Biochemist: The target is acyl carrier protein from Legionella: MKREQVTERIQELFRDVFDDQSLVIHESMSSSNLATWDSLHHISLLVAIQNEFQIKFSLIEIQDLQNIGSIIDLILQHVNAE

The starting binder is an antibody Fv: VH: QVQLQQSGAELVRPGTSVKISCKASGYTFTDAYMGWVKQRPGHGLEWIGDINPKSGSTNYNEKFKGKATLTADTSSSTAYMQLSSLTSEDSAVYFCATNLLPGIYWGQGTTLTVSS VL: DIQMTQSSSSFSVSLGDRTTITCKASEDVKVIMAWFQQKPGNAPRLLISGAGVRGTGVPSRFSGSGSGKDYTLSITSLQTEDVATYYCQQQRRRPYTFGGGTKLEIK

A model of the two together, with the target as the first chain:
């Protein structure tokens, strides 16, 4: 998969999890840019991503996530490793 | 390290107002919503509302509109809740709470007693 | 508003036993929910975020599970320090409602 395809699919997941249909994601965004991005929404977002792409993240991989860009990187690593 | 320090207990008369403070430390105050919760004996926990300290934007439980007013002072990293037109139904412990990535953190609580 | 229903208001359980506490949401909360422990005179303490992520310093005898509308808190090997009231809360949609609480006692 290409980065653009992953971004489009996670855009819809972000809108659903954060209950905001006007939300437009950017790779530099993190919890410091979005006040609703707390531990509860983070867990829900990761569950939604794993279900969408049929992948599983390790605890270390989850701990290393910094922003939306790093989430996309991790998805591409898992999806393209098959 | 994350700490929410609330103002002390209040004993007040019906019909007055009170302002409870919640001073935050150990994180960037403007990065997270500050929420407020009411607890009466026998009534469990009720979410009052929250405020985004960066924008000043507030959200209220409909039950507390007109009763509670939430504000924040970013220069002192302090959130406030004012309760107006106090009655005995407002006697409770009030908590501030904030959600961060490491977890959910609570103030120690402020006991309000409304007595004639 | 999303209602959170805890099926029991209290339990009496023996030391060392296992117990479960259930919480049912009136609509899908997408695991955007938490379990709290509260002892008299204290603020609530985070136990479990989402369906099963333990908070910092929470013993492994506490675990959570669930999805959609149905969530469970499990306590194994019950100890005296676990005597408390347990609340669930959803944060899917404002107002962020709590369950009615479940008081756990030792018989």
């Amino acid at each position: 998969m290409k980065r653009e395809q992953v971004t489009e699919r996670i855009q819809e997941l972000f809108r659903d999890v954060f209950d905001d249909q006007s939300l437009v994601i950017h790779e530099s965004m993190s919890s410091s840019n979005l006040a609703t991005w707390d531990s509860l929404h983070h867990i829900s977002l990761l569950v939604a991503i794993q279900n969408e792409f049929q992948i599983k993240f390790s605890l270390i991989e989850i701990q290393d996530l910094q922003n939306i860009g790093s989430i996309i990187d991790l998805i591409l690593q898992h999806v393209n490793a098959e | 390290q994350v700490q929410l320090q609330q103002s002390g207990a209040e004993l007040v008369r019906p019909g007055t107002s009170v302002k409870i403070s919640c001073k935050a430390s150990g994180y960037t105050f403007t990065d997270a919503y500050m929420g407020w919760v009411k607890q009466r004996p026998g009534h469990g926990l009720e979410w009052i509302g929250d405020i985004n300290p960066k924008s000043g934007s507030t959200n209220y439980n409909e039950k507390f509109k007109g009763k509670a007013t939430l504000t924040a002072d970013t220069s002192s990293s302090t959130a406030y809740m004012q309760l107006s037109s106090l009655t005995s139904e407002d006697s409770a412990v009030y908590f501030c709470a904030t959600n961060l990535l490491p977890g959910i953190y609570w103030g120690q609580g402020t006991t309000l007693t409304v007595s004639s | 508003d999303i209602q959170m229903t805890q099926s029991s208001s209290s339990f009496s359980v023996s030391l060392g036993d296992r117990t479960t506490i259930t919480c049912k949401a009136s609509e899908d909360v997408k695991v955007i929910m938490a379990w709290f422990q509260q002892k008299p005179g204290n603020a609530p303490r985070l136990l479990i975020s989402g369906a099963g992520v333990r908070g910092t310093g929470v013993p492994s005898r506490f675990s959570g599970s669930g999805s959609g509308k149905d969530y469970t808190l499990s306590i194994t090997s019950l100890q005296t320090e676990d005597v408390a009231t347990y609340y669930c809360q959803q944060q899917r949609r404002r107002p962020y409602t709590f369950g009615g609480g479940t008081k756990l006692e030792i018989k």

Where do they meet?

Structural biologist: At target Asp16 and Asp19, and along a stretch from Ser31 to Ser44 that includes acidic Asp38 and hydrophobic Leu40. I prefix heavy-chain residues with H: and light-chain residues with L:, numbering each chain sequentially; unprefixed residues are the target's. Structures and binding effects alike are computed rather than measured, and may be mistaken.

Biochemist: Does histidine in place of H:Asp31 help, hurt or make no difference?

Structural biologist: It is predicted to help greatly, and the edit is carried forward. Aspartate rests against target Ser32; histidine does too, and adds a hydrogen bond to its backbone. H:Asn99 also gains hydrogen bonds to Ser39. Shedding a negative charge may suit this acidic target as well.

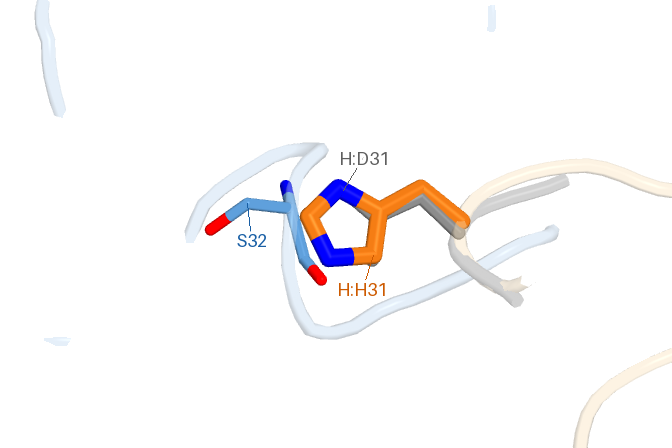
Histidine (orange) in place of H:Asp31 (gray), beside target Ser32 (blue). Throughout, dashed lines are the polar contacts of just the one model drawn; the text follows the consensus of the predictions, so the two can differ.

Biochemist: How does a candidate with aspartate in place of H:Asn99 and lysine in place of H:Leu101 stack up against the best design so far?

Structural biologist: Behind it, in predicted binding. Asparagine hydrogen-bonds to target Asp38, whereas aspartate sets a like charge beside it. Lysine keeps leucine's contacts with Ser31 and His42 but not Asp38, and the backbones of H:Leu100 and Ser39 lose their hydrogen bond. Either edit could be responsible.

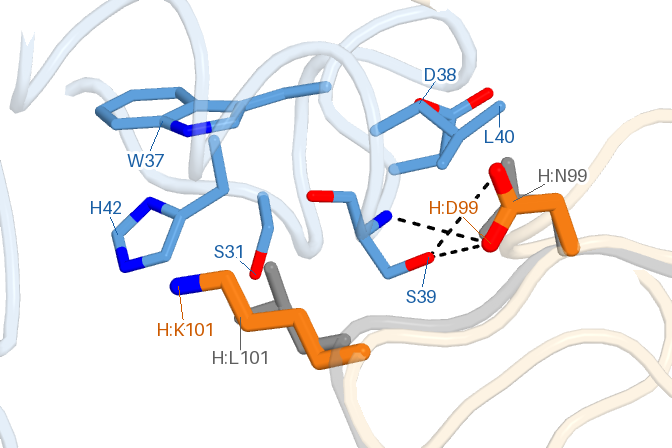
Aspartate in place of H:Asn99 and lysine in place of H:Leu101, with target Ser31, Asp38, Ser39 and His42.

Biochemist: What consequence does aspartate in place of H:Asn99 have alone?

Structural biologist: Predicted binding becomes far weaker. The complex cannot be placed reliably, so the new contacts are unknown. Aspartate lacks asparagine's donor amide and probably repels target Asp38.

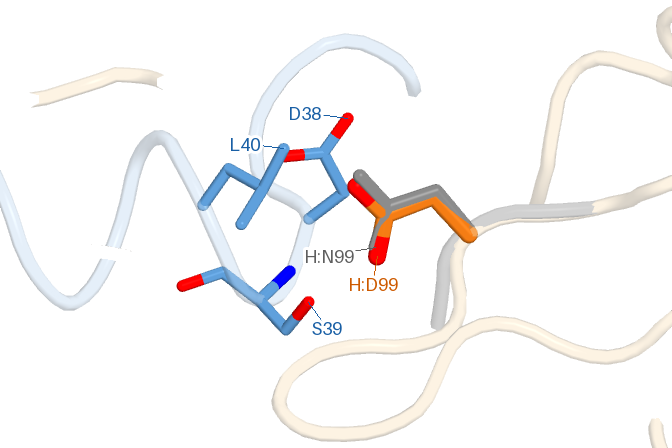
Aspartate in place of H:Asn99, laid onto the earlier design's pose, with target Asp38, Ser39 and Leu40.

Biochemist: And how does lysine in place of H:Leu101 look by itself?

Structural biologist: Poor; modelled binding deteriorates. Leucine lies against target Ser31, Asp38 and His42, but lysine keeps only His42, and H:Asn99 loses its hydrogen bonds to Ser39. A branched hydrophobic side chain seems to fit better. Both edits are unfavorable separately, though in the pair lysine may partly offset the aspartate's charge.

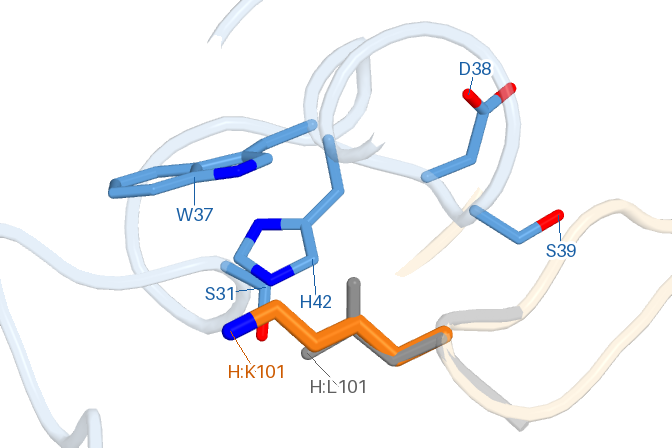
Lysine in place of H:Leu101, with target Ser31, Asp38 and His42.

Biochemist: How would you rate aspartate in place of L:Met33 with serine in place of L:Arg93?

Structural biologist: They are expected to hurt badly. Arginine forms a salt bridge with target Asp19 that short, neutral serine cannot replace, and L:Val31 loses contact with Ser44. Position L:33 only grazes Leu40 either way, but it usually faces the antibody's core, where a charge could unsettle the loop.

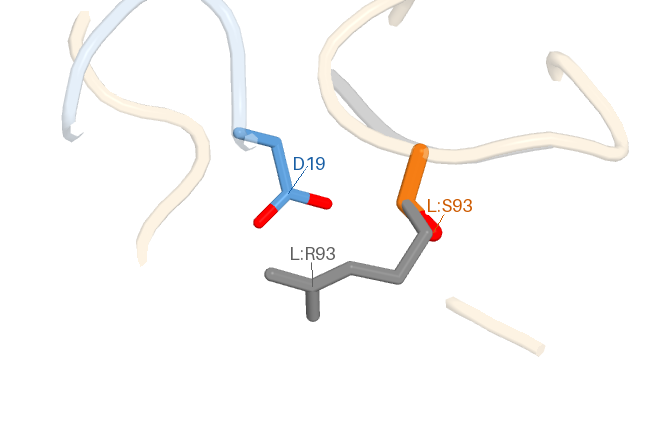
Serine in place of L:Arg93, with target Asp19.

Biochemist: Where does a candidate with histidine in place of L:Lys30 and tyrosine in place of L:Gly50 stand?

Structural biologist: Far behind the best design so far in the prediction, with no dependable bound arrangement. Mostly neutral histidine is unlikely to reproduce lysine's salt bridge to target Asp16. Glycine skims Leu40 and Ile43, where a tyrosine ring may not fit. Both explanations are inferences.

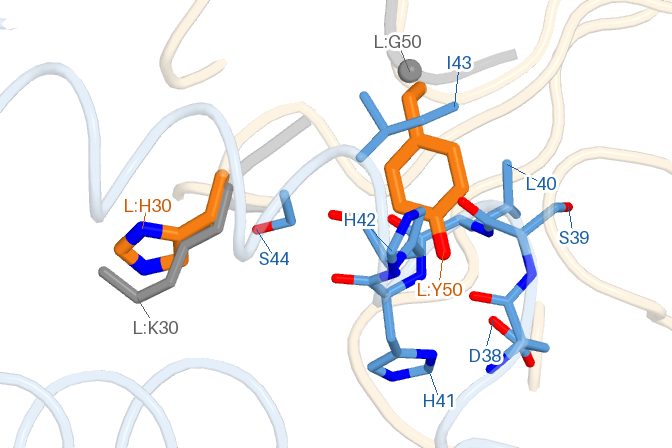
Tyrosine in place of L:Gly50 and histidine in place of L:Lys30, laid onto the earlier design's pose, with target Leu40, Ile43 and Ser44.

Biochemist: What happens with histidine in place of H:Tyr33 and arginine in place of H:Leu101?

Structural biologist: Computed binding weakens. Histidine touches target Ala35 as tyrosine does. Arginine keeps His42 but trades leucine's Ser31 and Asp38 contacts for Trp37, hydrogen-bonding to its backbone. That may be a poor trade, although the histidine could share the blame.

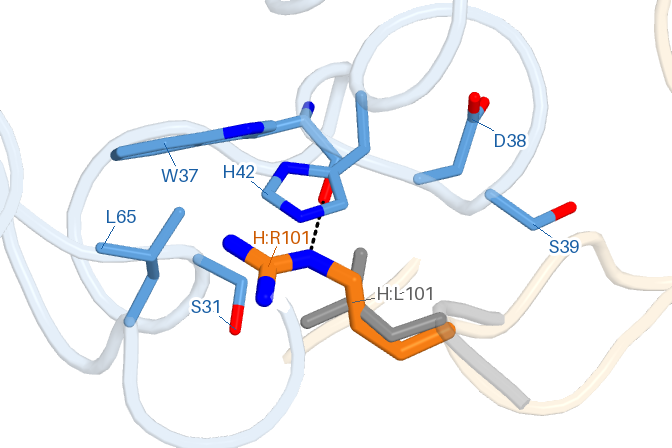
Arginine in place of H:Leu101, with target Ser31, Trp37, Asp38 and His42.

Biochemist: How do asparagine in place of L:Gln91 and histidine in place of L:Tyr96 look?

Structural biologist: Promising: predicted binding improves, and both edits join H:His31 in the best design so far. The shorter amide still sits against target Leu40, neither residue at L:96 holds a lasting target contact, and H:Leu101 loses contact with Asp38. These contacts don't explain the gain.

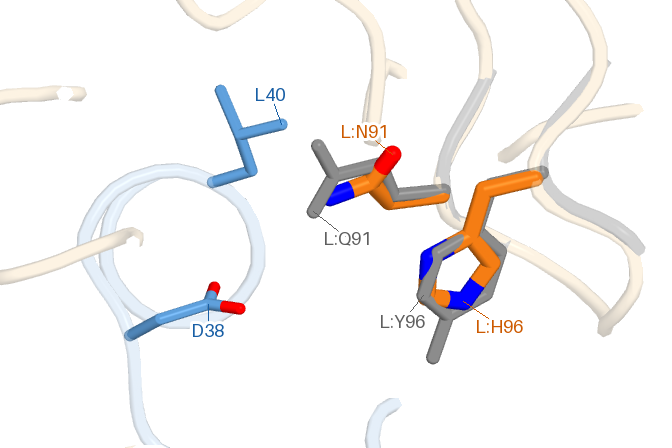
Asparagine in place of L:Gln91 and histidine in place of L:Tyr96, with target Asp38 and Leu40.

Biochemist: Is aspartate in place of L:Ser49 helpful, harmful or neutral?

Structural biologist: Very harmful, by prediction. This framework serine brushes target Ser39, Leu40 and Ile43. With aspartate the binder shifts, leaving that residue only a faint contact with Val47. L:Ala34 leaves Leu40, and H:Asn99 loses its hydrogen bonds to Ser39. A charge is probably costly beside this hydrophobic patch.

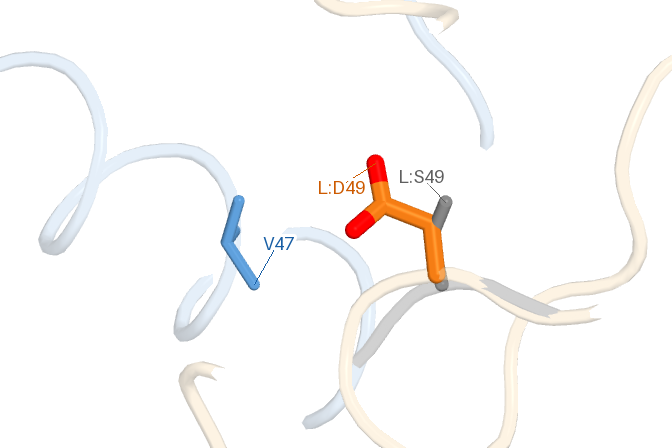
Aspartate in place of L:Ser49, with target Val47 and the old binder laid onto the new pose.

Biochemist: How does a candidate with phenylalanine in place of H:His31 and leucine in place of L:Ile32 compare?

Structural biologist: It is predicted to trail the best design so far. Phenylalanine still lies against target Ser32 but cannot make histidine's hydrogen bond. Leucine meets Leu40, His41 and Ser44, as isoleucine does. The missing bond is a plausible cause, though leucine's different branching may matter too.

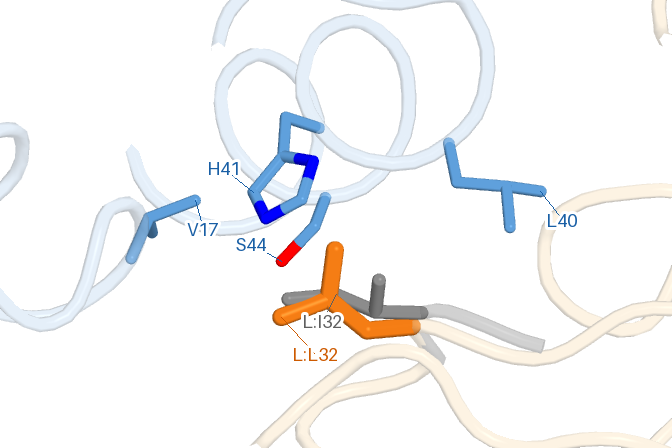
Leucine in place of L:Ile32, with target Leu40, His41 and Ser44.

Biochemist: What follows from leucine in place of H:Asn52 and glutamate in place of L:Arg92?

Structural biologist: Much weaker modelled binding. Arginine forms a salt bridge with target Asp16 and hydrogen-bonds to the backbone of Asp16 and Val17. Glutamate keeps none of this, probably because the acidic patch repels it. L:Arg93 also lets go of Asp19, and H:His31 of Ser32. Leucine makes fuller contact with Ala35 than asparagine does, without rescuing the candidate.

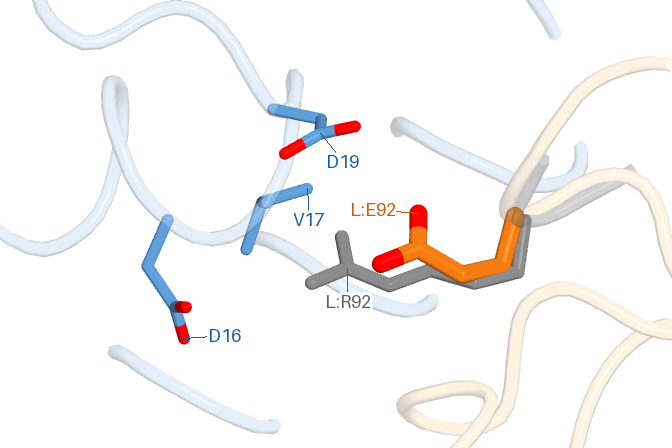
Glutamate in place of L:Arg92, with target Asp16, Val17 and Asp19.

Biochemist: What is the outlook for valine in place of H:Leu100 and tyrosine in place of L:Ile32?

Structural biologist: Very poor; predicted binding falls sharply. Valine preserves the backbone hydrogen bond to target Ser39. Tyrosine keeps Ser44, touches Val17 and hydrogen-bonds to Asp16, but gives up isoleucine's contacts with Leu40 and His41. L:Lys30 loses its bond to Ser44, while H:Asn99 touches Leu40 and now bonds to Ser39 through its own backbone. The ring may be too bulky, but its effect isn't isolated.

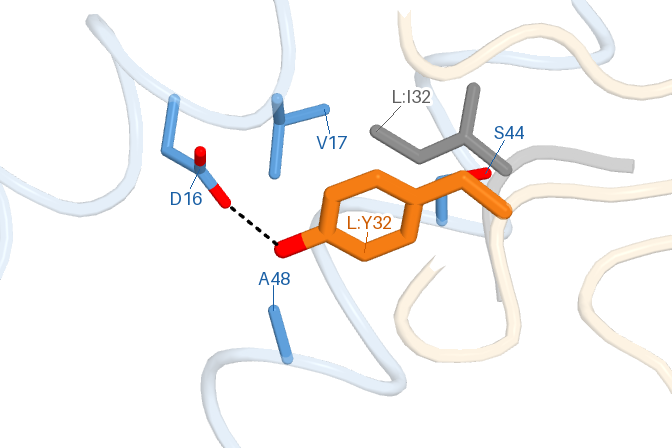
Tyrosine in place of L:Ile32, with target Asp16, Val17 and Ser44 and the old binder laid onto the new pose.

Biochemist: Rate isoleucine in place of H:Leu101 with alanine in place of L:Ser49.

Structural biologist: About neutral for computed binding, so neither edit is kept. Isoleucine retains target His42 and exchanges Ser31 for Asp38 and Ser39. Alanine, like serine, lightly touches Leu40 and Ile43, while L:Val31 loses Ser44. Similar size and no new charge may explain the tolerance.

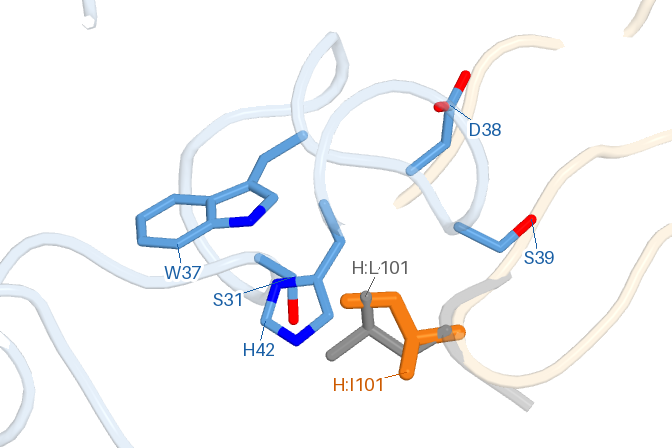
Isoleucine in place of H:Leu101, with target Ser31, Asp38, Ser39 and His42.

Biochemist: How do glycine in place of H:Tyr33 and lysine in place of L:Arg92 stack up?

Structural biologist: Far behind the best design so far, as modelled. Glycine gives up tyrosine's contacts with target Ala35 and Thr36. Lysine pairs with Asp19, abandoning arginine's bonds to Asp16 and Val17. H:His31 also loses its hydrogen bond to Ser32, and H:Leu101 its Ser31 contact, though L:Ile32 gains Val17. Charge alone may not suffice at L:92, but the missing ring could matter as much.

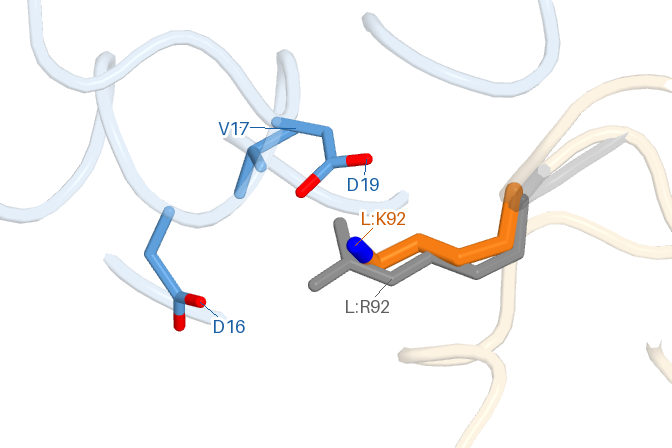
Lysine in place of L:Arg92, with target Asp16, Val17 and Asp19.

Biochemist: What consequence do arginine in place of H:His31 and alanine in place of H:Leu100 have?

Structural biologist: Predicted binding becomes stronger, and both edits are kept. Arginine rests on target Ser32 without histidine's hydrogen bond. Alanine loses leucine's backbone bond to Ser39, while H:Asn99 switches from side chain to backbone to hold that serine, and H:Leu101 exchanges Ser31 for Asp38. The H:Asn99 switch also appears in the unfavorable H:Val100 candidate, so the contacts offer no clear explanation.

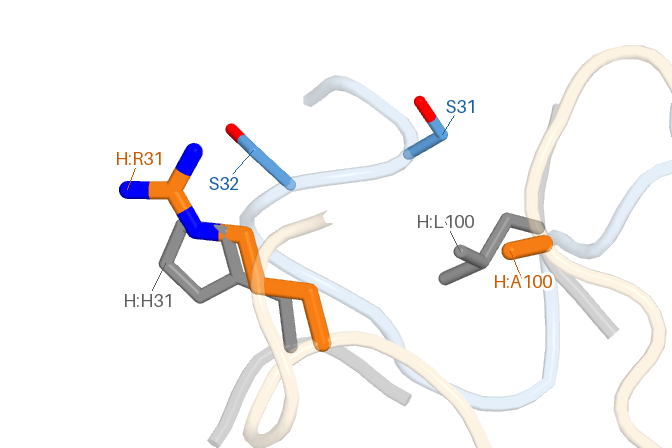
Arginine in place of H:His31 and alanine in place of H:Leu100, with target Ser31 and Ser32.

Biochemist: Which design is best overall?

Structural biologist: The one carrying H:Arg31, H:Ala100, L:Asn91 and L:His96, with a confidently modelled interface and far better predicted binding than the start: VH: QVQLQQSGAELVRPGTSVKISCKASGYTFTRAYMGWVKQRPGHGLEWIGDINPKSGSTNYNEKFKGKATLTADTSSSTAYMQLSSLTSEDSAVYFCATNALPGIYWGQGTTLTVSS VL: DIQMTQSSSSFSVSLGDRTTITCKASEDVKVIMAWFQQKPGNAPRLLISGAGVRGTGVPSRFSGSGSGKDYTLSITSLQTEDVATYYCQQNRRRPHTFGGGTKLEIK

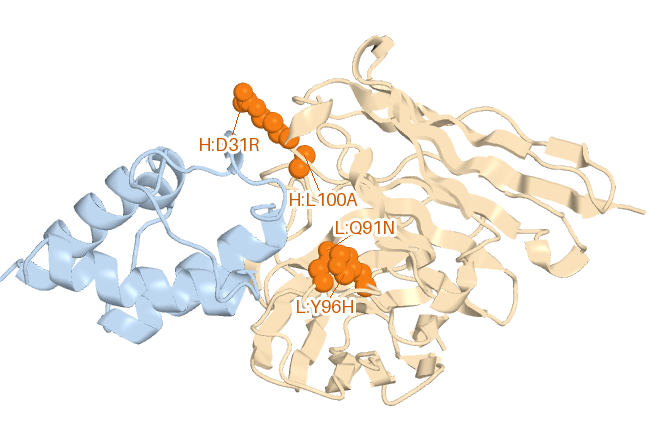
The final complex, with the target pale blue, the binder pale orange and side chains that differ from the start as orange spheres.

Biochemist: So what does this target want from a binder?

Structural biologist: The predictions favor positive side chains facing target Asp16 and Asp19: L:Lys30, L:Arg93 and L:Arg92, which also bonds to the target's backbone. Around Leu40 they favor uncharged residues of modest size, namely L:Ile32, L:Ala34, L:Asn91 and H:Ile104, with small ones at L:49 and L:50. Near Asp38, Ser39 and His42 they prefer a neutral amide at H:99 and leucine or isoleucine at H:101. H:Tyr33 covers Ala35 and Thr36, and Ser32 suits histidine at H:31, or arginine together with H:Ala100.

They argue most clearly against aspartate at H:31, H:99 or L:49, and lysine at H:101. Stripping the light chain's positive charges, putting bulky rings at L:32 or L:50 and removing the ring at H:33 also look unfavorable, though that evidence comes only from paired edits.